# Residue replacements in a minibinder against peptidyl-prolyl cis-trans isomerase C

The binder covered a surface of peptidyl-prolyl cis-trans isomerase C formed largely by loops, where methionine, valine and phenylalanine side chains lay beside a more polar, threonine-bearing edge.

Target sequence: MSKAAARHILVATEAKCLDLKKQIENGTDFAELARKHSTCPSGKQGGALGTFGRGQMVPEFDQVVFSAPVGEVQMVQTQFGYHLVEVTHRAD

Starting binder, a 70-residue helical miniprotein: SARLRAALREIGLMIHPDSAEGRRLMREKQAIAREFERRGDTPAVVRKYRRLLRDFKPYFERRQRELERQ

Computed backbone of the complex, before any changes:
Amino acid sequence: MSKAAARHILVATEAKCLDLKKQIENGTDFAELARKHSTCPSGKQGGALGTFGRGQMVPEFDQVVFSAPVGEVQMVQTQFGYHLVEVTHRAD
Amino acid sequence: SARLRAALREIGLMIHPDSAEGRRLMREKQAIAREFERRGDTPAVVRKYRRLLRDFKPYFERRQRELERQ
Repeated sequence: MSKAAARHILVATEAKCLDLKKQIENGTDFAELARKHSTCPSGKQGGALGTFGRGQMVPEFDQVVFSAPVGEVQMVQTQFGYHLVEVTHRAD
Repeated sequence: SARLRAALREIGLMIHPDSAEGRRLMREKQAIAREFERRGDTPAVVRKYRRLLRDFKPYFERRQRELERQ
């Protein structure tokens, strides 16, 4: 079955999330921004979420993780705020 | 019921284990998850989940504000 690995950065506002996305697109290291700005404990590990299968994350994440191009940063809103999510590996 | 399991996992990802409040919330989440696995989506399990979410939201918002200021 499908498996994916991803990393993310969680921030409180859309404006902050878009600013960080722009910085990543301009070459700033994703993991560095996760350590500086993410309000999630995973930020201490560069935002790494580990490996998971379909349905193990909430629908908003699951949809992005199993459809977005590997390496492309996506913005996702959840009840906790705004995430930048990057799929780092995906296998069927 | 798969939605409740995923929601509990997501809350767990947002709890910082470095404080007594965070550790208490994690214990509550784990207890609800165990009851859910045994009993499913009973009204009692759903009420406990709603209470957890009510307690968790101010904790999470406070942590978020603290980290944004630093």

The binder's helix 1 lay across target Gln56, Met57, Val58 and Phe80, while helix 3 ran from Phe80 toward target Ala12 and Thr39. All structures and outcomes here were computed, and no affinity was measured. Each step made replacements in the baseline, the best design up to that point, and was compared with it.

## Helix 1 and the adjoining loop

Step 1 put leucine in place of Met14, and predicted affinity was essentially unchanged. This helix 1 methionine had packed against target Leu10, Cys40 and Phe80. Leucine kept the hydrophobic character, but could not be positioned reliably, and the baseline was retained.

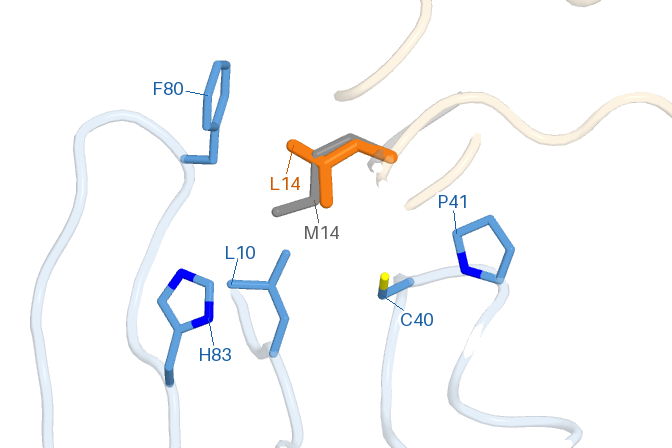
Leucine in place of Met14 near target Leu10, Cys40 and Phe80, with the old side chain gray, the new one orange and target residues blue. The close-ups each come from a single predicted structure, whose polar contacts are dashed; a bond that most other predictions lack is treated as absent in the text.

With histidine in place of Ile15 and glutamine in place of Glu68, step 2 was predicted to bind worse. Binder Ile15, in the loop, had only grazed target Pro41, and Glu68, in helix 3, had brushed target Val11, Ala12 and Thr39. Such light contacts did not explain the decline, and the variant's placement was uncertain.

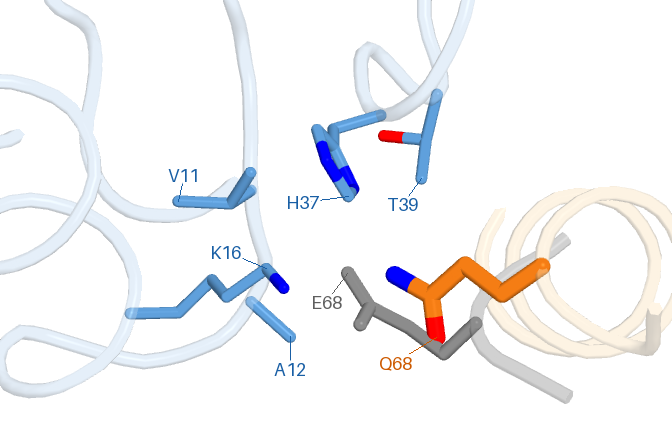
Glutamine in place of Glu68, overlaid on the earlier design's pose, near target Ala12, Lys16 and Thr39.

Step 3 combined valine in place of Glu10 with arginine in place of His16, and predicted affinity was lower. Binder Glu10 had rested on target Val58 and Phe80; the loop histidine had hydrogen-bonded to the backbone of target Thr39 and packed against Cys40 and Pro41. No dependable model emerged, and either the shorter valine or the loss of the histidine ring could have been responsible.

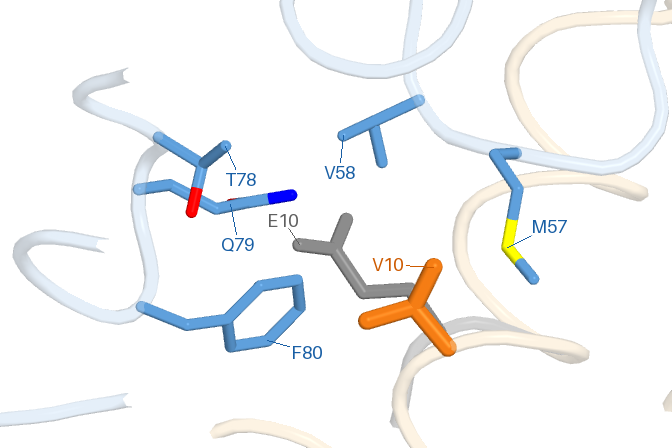
Valine in place of Glu10, beside target Met57, Val58 and Phe80.

Glutamine in place of Leu13, in step 4, also lowered predicted affinity. This helix 1 leucine had lain against target Met57. The new geometry was unresolved, but a polar amide was probably a poorer partner for that nonpolar side chain.

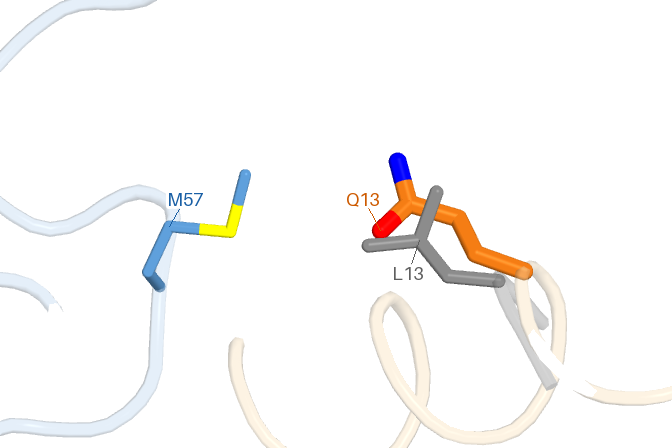
Glutamine in place of Leu13, next to target Met57.

## Helix 3 and the surface around target Thr39

In step 5, asparagine in place of Gln64 gave a design predicted to bind worse. The glutamine had packed on target Ala12 and Thr39 and hydrogen-bonded to Thr39 and the Phe80 backbone. Asparagine carries the same amide on a shorter stem and may have lacked the reach, although no trustworthy structure showed this.

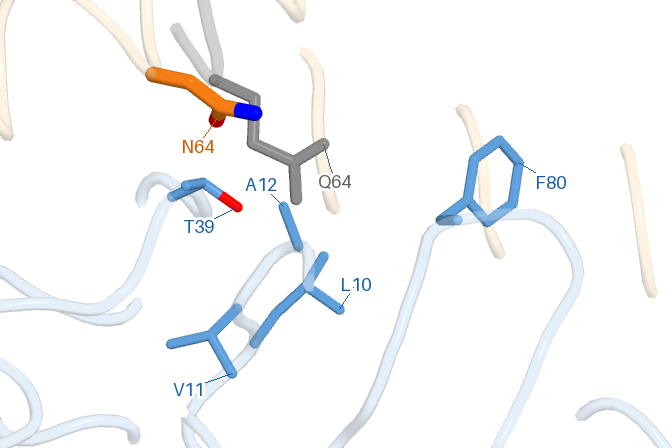
Asparagine in place of Gln64, near target Ala12, Thr39 and Phe80.

Step 6, methionine in place of Phe60, left predicted affinity about level. The ring had contacted target Leu10 and Phe80, whereas methionine contacted Leu10 and Thr39. Binder Ile11 gained target Phe80, and Tyr49 and Leu53 gained target Gln79, but Arg9 left target Met57. An aromatic ring thus seemed dispensable at position 60, though the replacement was not kept.

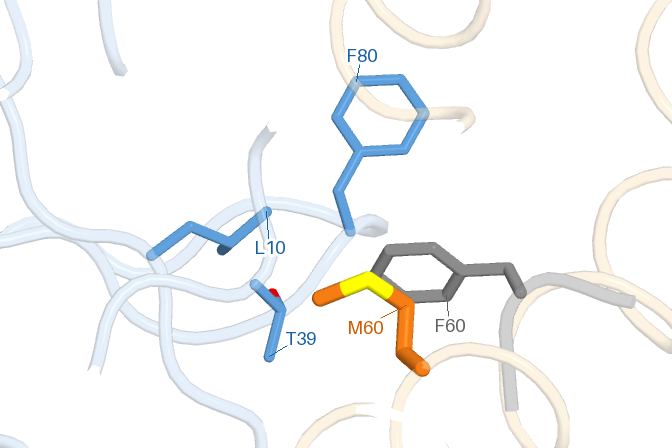
Methionine in place of Phe60, among target Leu10, Thr39 and Phe80.

Step 7 introduced isoleucine in place of Ala7 and glutamate in place of Phe56, and was predicted to bind worse. Ala7, in helix 1, had made no consistent contact, while Phe56 had packed against target Phe80. Trading that ring for a charge was a plausible cause, but the replacements were not separated and the binding mode was unclear.

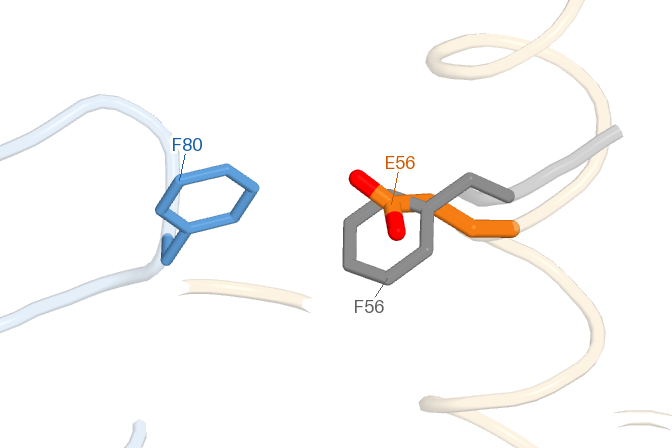
Glutamate in place of Phe56, overlaid on the earlier design's pose, beside target Phe80.

For step 8, valine in place of Leu53 together with tyrosine in place of Glu68, predicted affinity fell. Binder Leu53 had no persistent target partner, and Glu68 only skimmed the surface. Without a reliable model of the variant, the contacts offered no explanation.

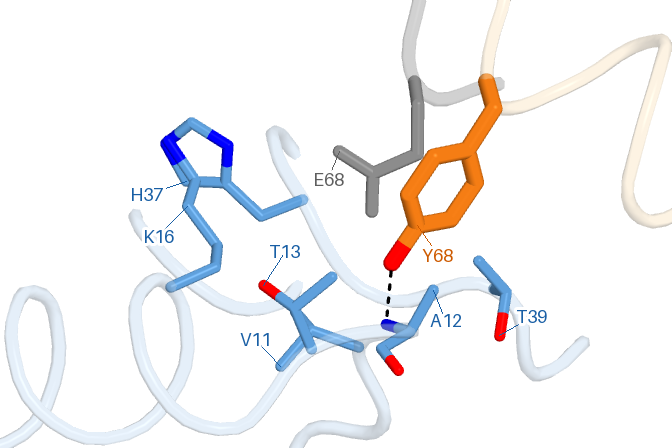
Tyrosine in place of Glu68, near target Ala12, Lys16 and His37.

Tryptophan in place of Phe60 was predicted to bind worse in step 9. Its placement was uncertain, but since methionine had been tolerated, the larger indole may have been too bulky for the space beside target Leu10 and Phe80.

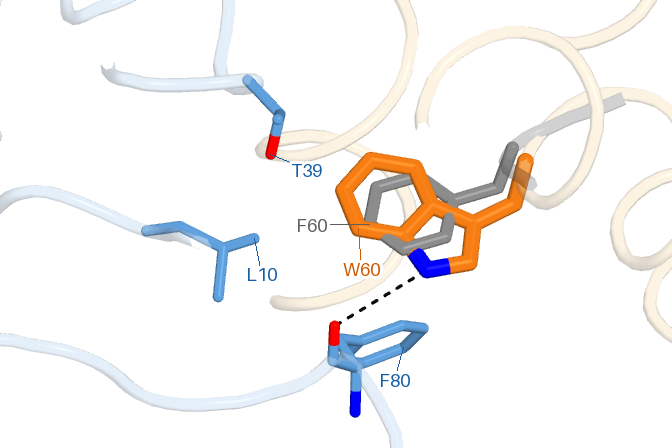
Tryptophan in place of Phe60, with target Leu10, Thr39 and Phe80.

Step 10 tested tyrosine in place of Glu68 alone, and predicted affinity was lower. This replacement was therefore unfavorable even without the valine of step 8. No convincing complex was obtained, but tyrosine, like the glutamine of step 2, removed a negative charge near target Lys16, which may have mattered.

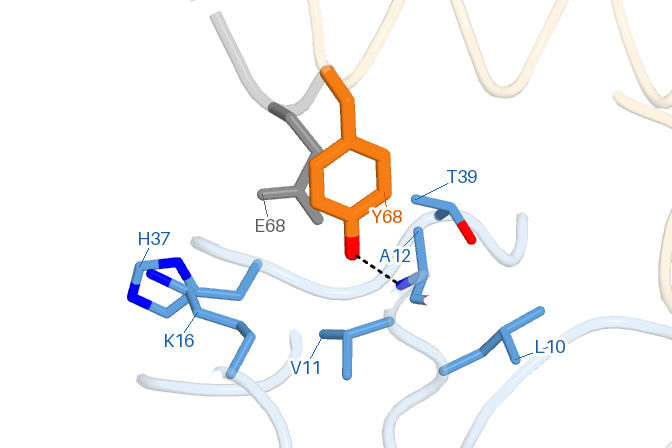
Tyrosine in place of Glu68, alongside target Val11, Lys16 and Thr39.

## The patch around target Met57 and Phe80

With methionine in place of Glu10, step 11 was predicted to bind far better. The methionine kept the glutamate's contacts with target Val58 and Phe80 and added Met57 and Phe61, while binder Ile11 settled against Phe80. A long, flexible, uncharged side chain probably filled this hydrophobic site without the cost of burying a carboxylate. This design became the baseline.

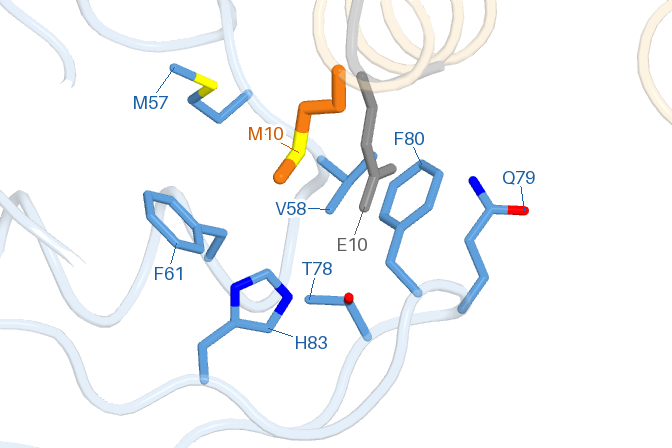
Methionine in place of Glu10, among target Met57, Val58, Phe61 and Phe80.

Step 12 put glutamine in place of Met14, and predicted affinity dropped. Glutamine still touched target Cys40 and Phe80 but lost target Leu10. Together with the neutral result for leucine, this suggested a preference for a nonpolar side chain here.

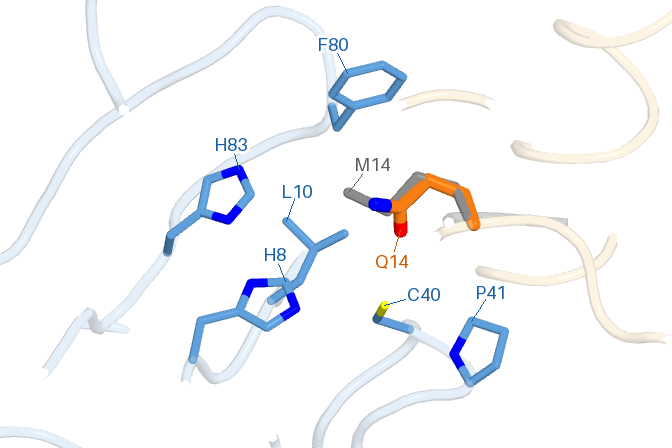
Glutamine in place of Met14, near target Leu10, Cys40 and Phe80.

Leucine in place of Ala6, in step 13, made predicted affinity much lower. The alanine, early in helix 1, had sat against target Met57. The variant had no well-defined position on the target, perhaps because there was room for little more than a methyl group.

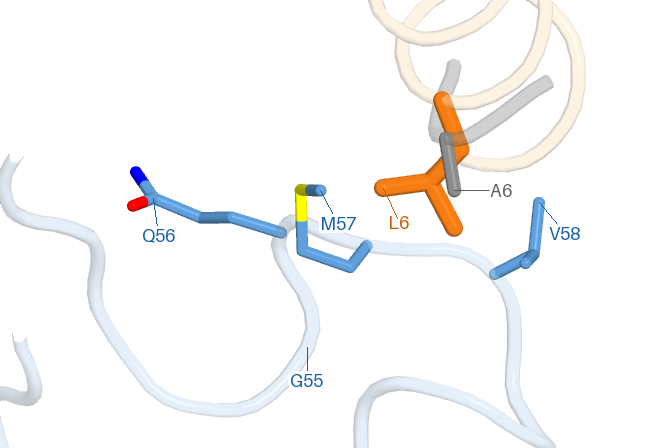
Leucine in place of Ala6, facing target Gly55, Gln56 and Met57.

Step 14, asparagine in place of Arg9, was predicted to bind far worse. The arginine had packed along target Gln56 and Met57, whereas asparagine made only a hydrogen bond to the Gln56 backbone. That bond apparently did not compensate for the surface the long side chain had covered.

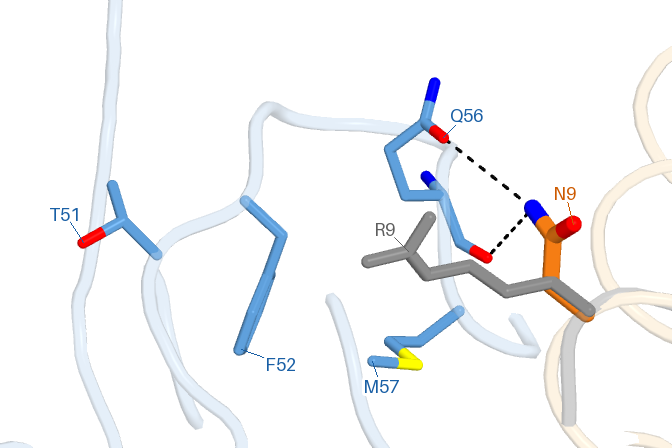
Asparagine in place of Arg9, beside target Gln56 and Met57.

In step 15, glutamine in place of Leu13 was paired with serine in place of Gln64, and predicted affinity fell steeply. The leucine had covered target Met57, and Gln64 had packed on and hydrogen-bonded to target Thr39. The new arrangement was undetermined. Both replacements may have contributed, given the results of steps 4 and 5.

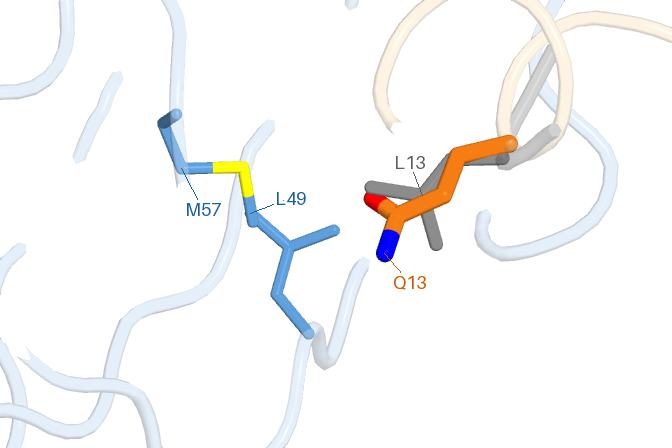
Glutamine in place of Leu13, near target Leu49 and Met57.

Methionine in place of Ile11 was predicted to bind better in step 16. Both side chains packed on target Phe80, so the benefit may have been indirect, with the unbranched residue letting the helices settle differently. Binder Met14 gained target His8, and Tyr49 packed on and hydrogen-bonded to target Gln79, while Arg9 lost target Met57 and Phe60 lost target Phe80. Met11 joined Met10 in the baseline.

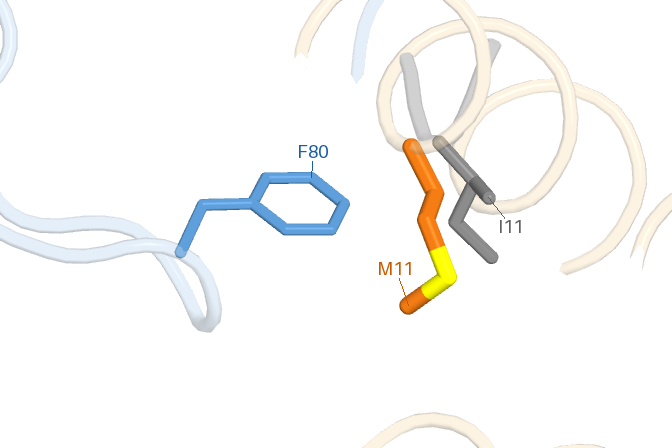
Methionine in place of Ile11, against target Phe80.

Step 17 placed phenylalanine in place of Ala6 and tryptophan in place of Phe56, and predicted affinity was far lower. Both enlarged existing contact residues, facing target Met57 and Phe80 respectively. Crowding at position 6 would agree with step 13, but the model was unreliable and tryptophan's share unknown.

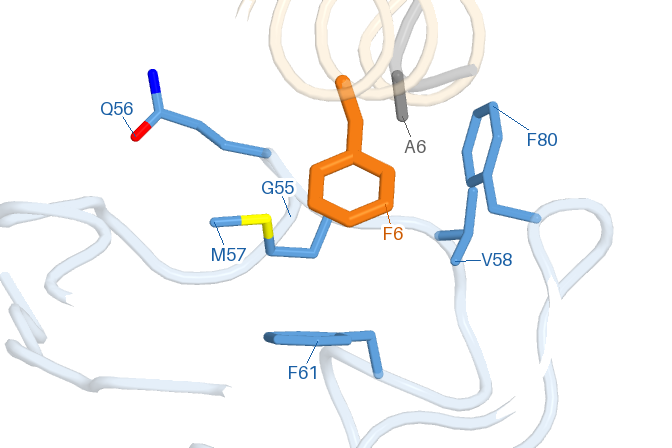
Phenylalanine in place of Ala6, near target Gln56, Met57 and Val58.

## The polar edge and the hydrophobic center

With asparagine in place of Phe60 and glutamate in place of Gln64, step 18 was predicted to bind far better. In the baseline, Phe60 had packed on target Leu10, Val11, Ala12 and Thr39; asparagine packed on Thr39 and hydrogen-bonded to it and to the Phe80 backbone. Gln64 had touched target Val11, Ala12 and Thr39. Glutamate retained its packing and backbone hydrogen bond with Ala12, and added a hydrogen bond to target Thr13 and packing on Lys16.

Binder Glu61, Arg63 and Leu67 gained target Ala12, Thr39 and His37, respectively, although binder His16 lost its hydrogen bond to Thr39. The pair seemed to match the polar edge better, but neither replacement could be credited alone. Both were carried forward.

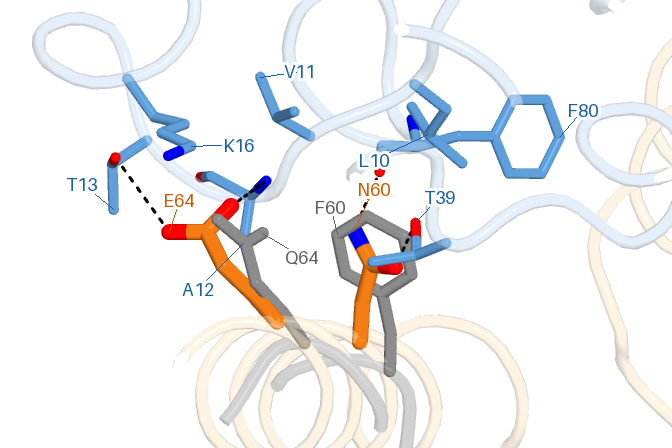
Asparagine in place of Phe60 and glutamate in place of Gln64, near target Ala12, Thr13, Lys16, Thr39 and Phe80.

Step 19 put glutamate in place of Met10, and the design was predicted to bind worse. Glutamate touched target Met57, Val58 and Phe80 and hydrogen-bonded to the Val58 backbone, but lost target Phe61. Binder Asn60 and Glu64 gained contacts at the polar edge, yet Ala6 and Leu13 left target Met57, and Arg9 left target Gln56. Methionine again appeared the better fit for this nonpolar site, and was retained.

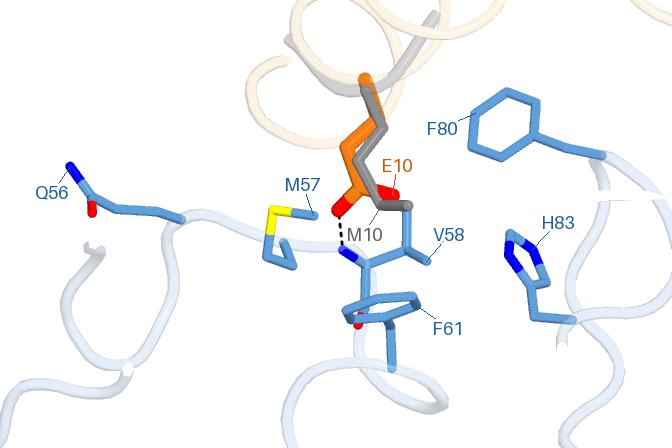
Glutamate in place of Met10, among target Met57, Val58, Phe61 and Phe80.

## The interface as a whole

The best design was that of step 18, carrying Met10, Met11, Asn60 and Glu64. It had a confidently modelled interface and was predicted to bind far better than the starting binder.

Final binder: SARLRAALRMMGLMIHPDSAEGRRLMREKQAIAREFERRGDTPAVVRKYRRLLRDFKPYNERRERELERQ

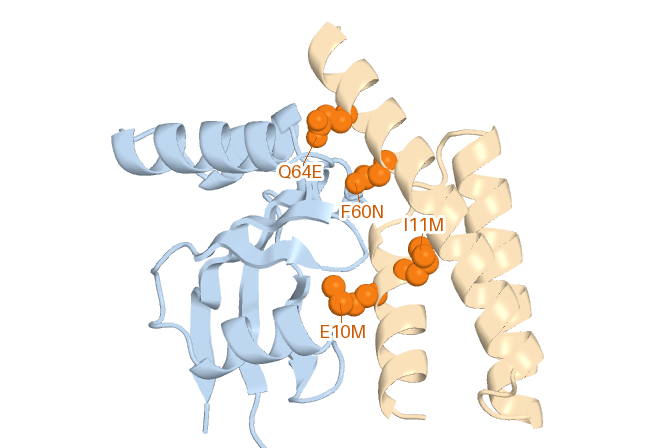
The final complex, with the target pale blue, the binder pale orange and side chains that differ from the start as orange spheres.

The predictions favored a nonpolar center, with binder Met10 reaching target Met57, Val58, Phe61 and Phe80. Around it they favored methionine at binder position 11, hydrophobic residues at 13 and 14, a small residue at 6 and the long arginine at 9, while Phe56 remained against target Phe80. Along the polar edge, they favored binder Asn60 and Glu64 together, hydrogen-bonding to target Thr39, Ala12, Thr13 and the Phe80 backbone, and an acidic residue at 68, which formed a salt bridge with target Lys16 in the final model. They disfavored bulk at binder position 6, tryptophan at 60, tyrosine at 68, shorter side chains at 9 and 64, and polar or charged residues at 10, 13 and 14.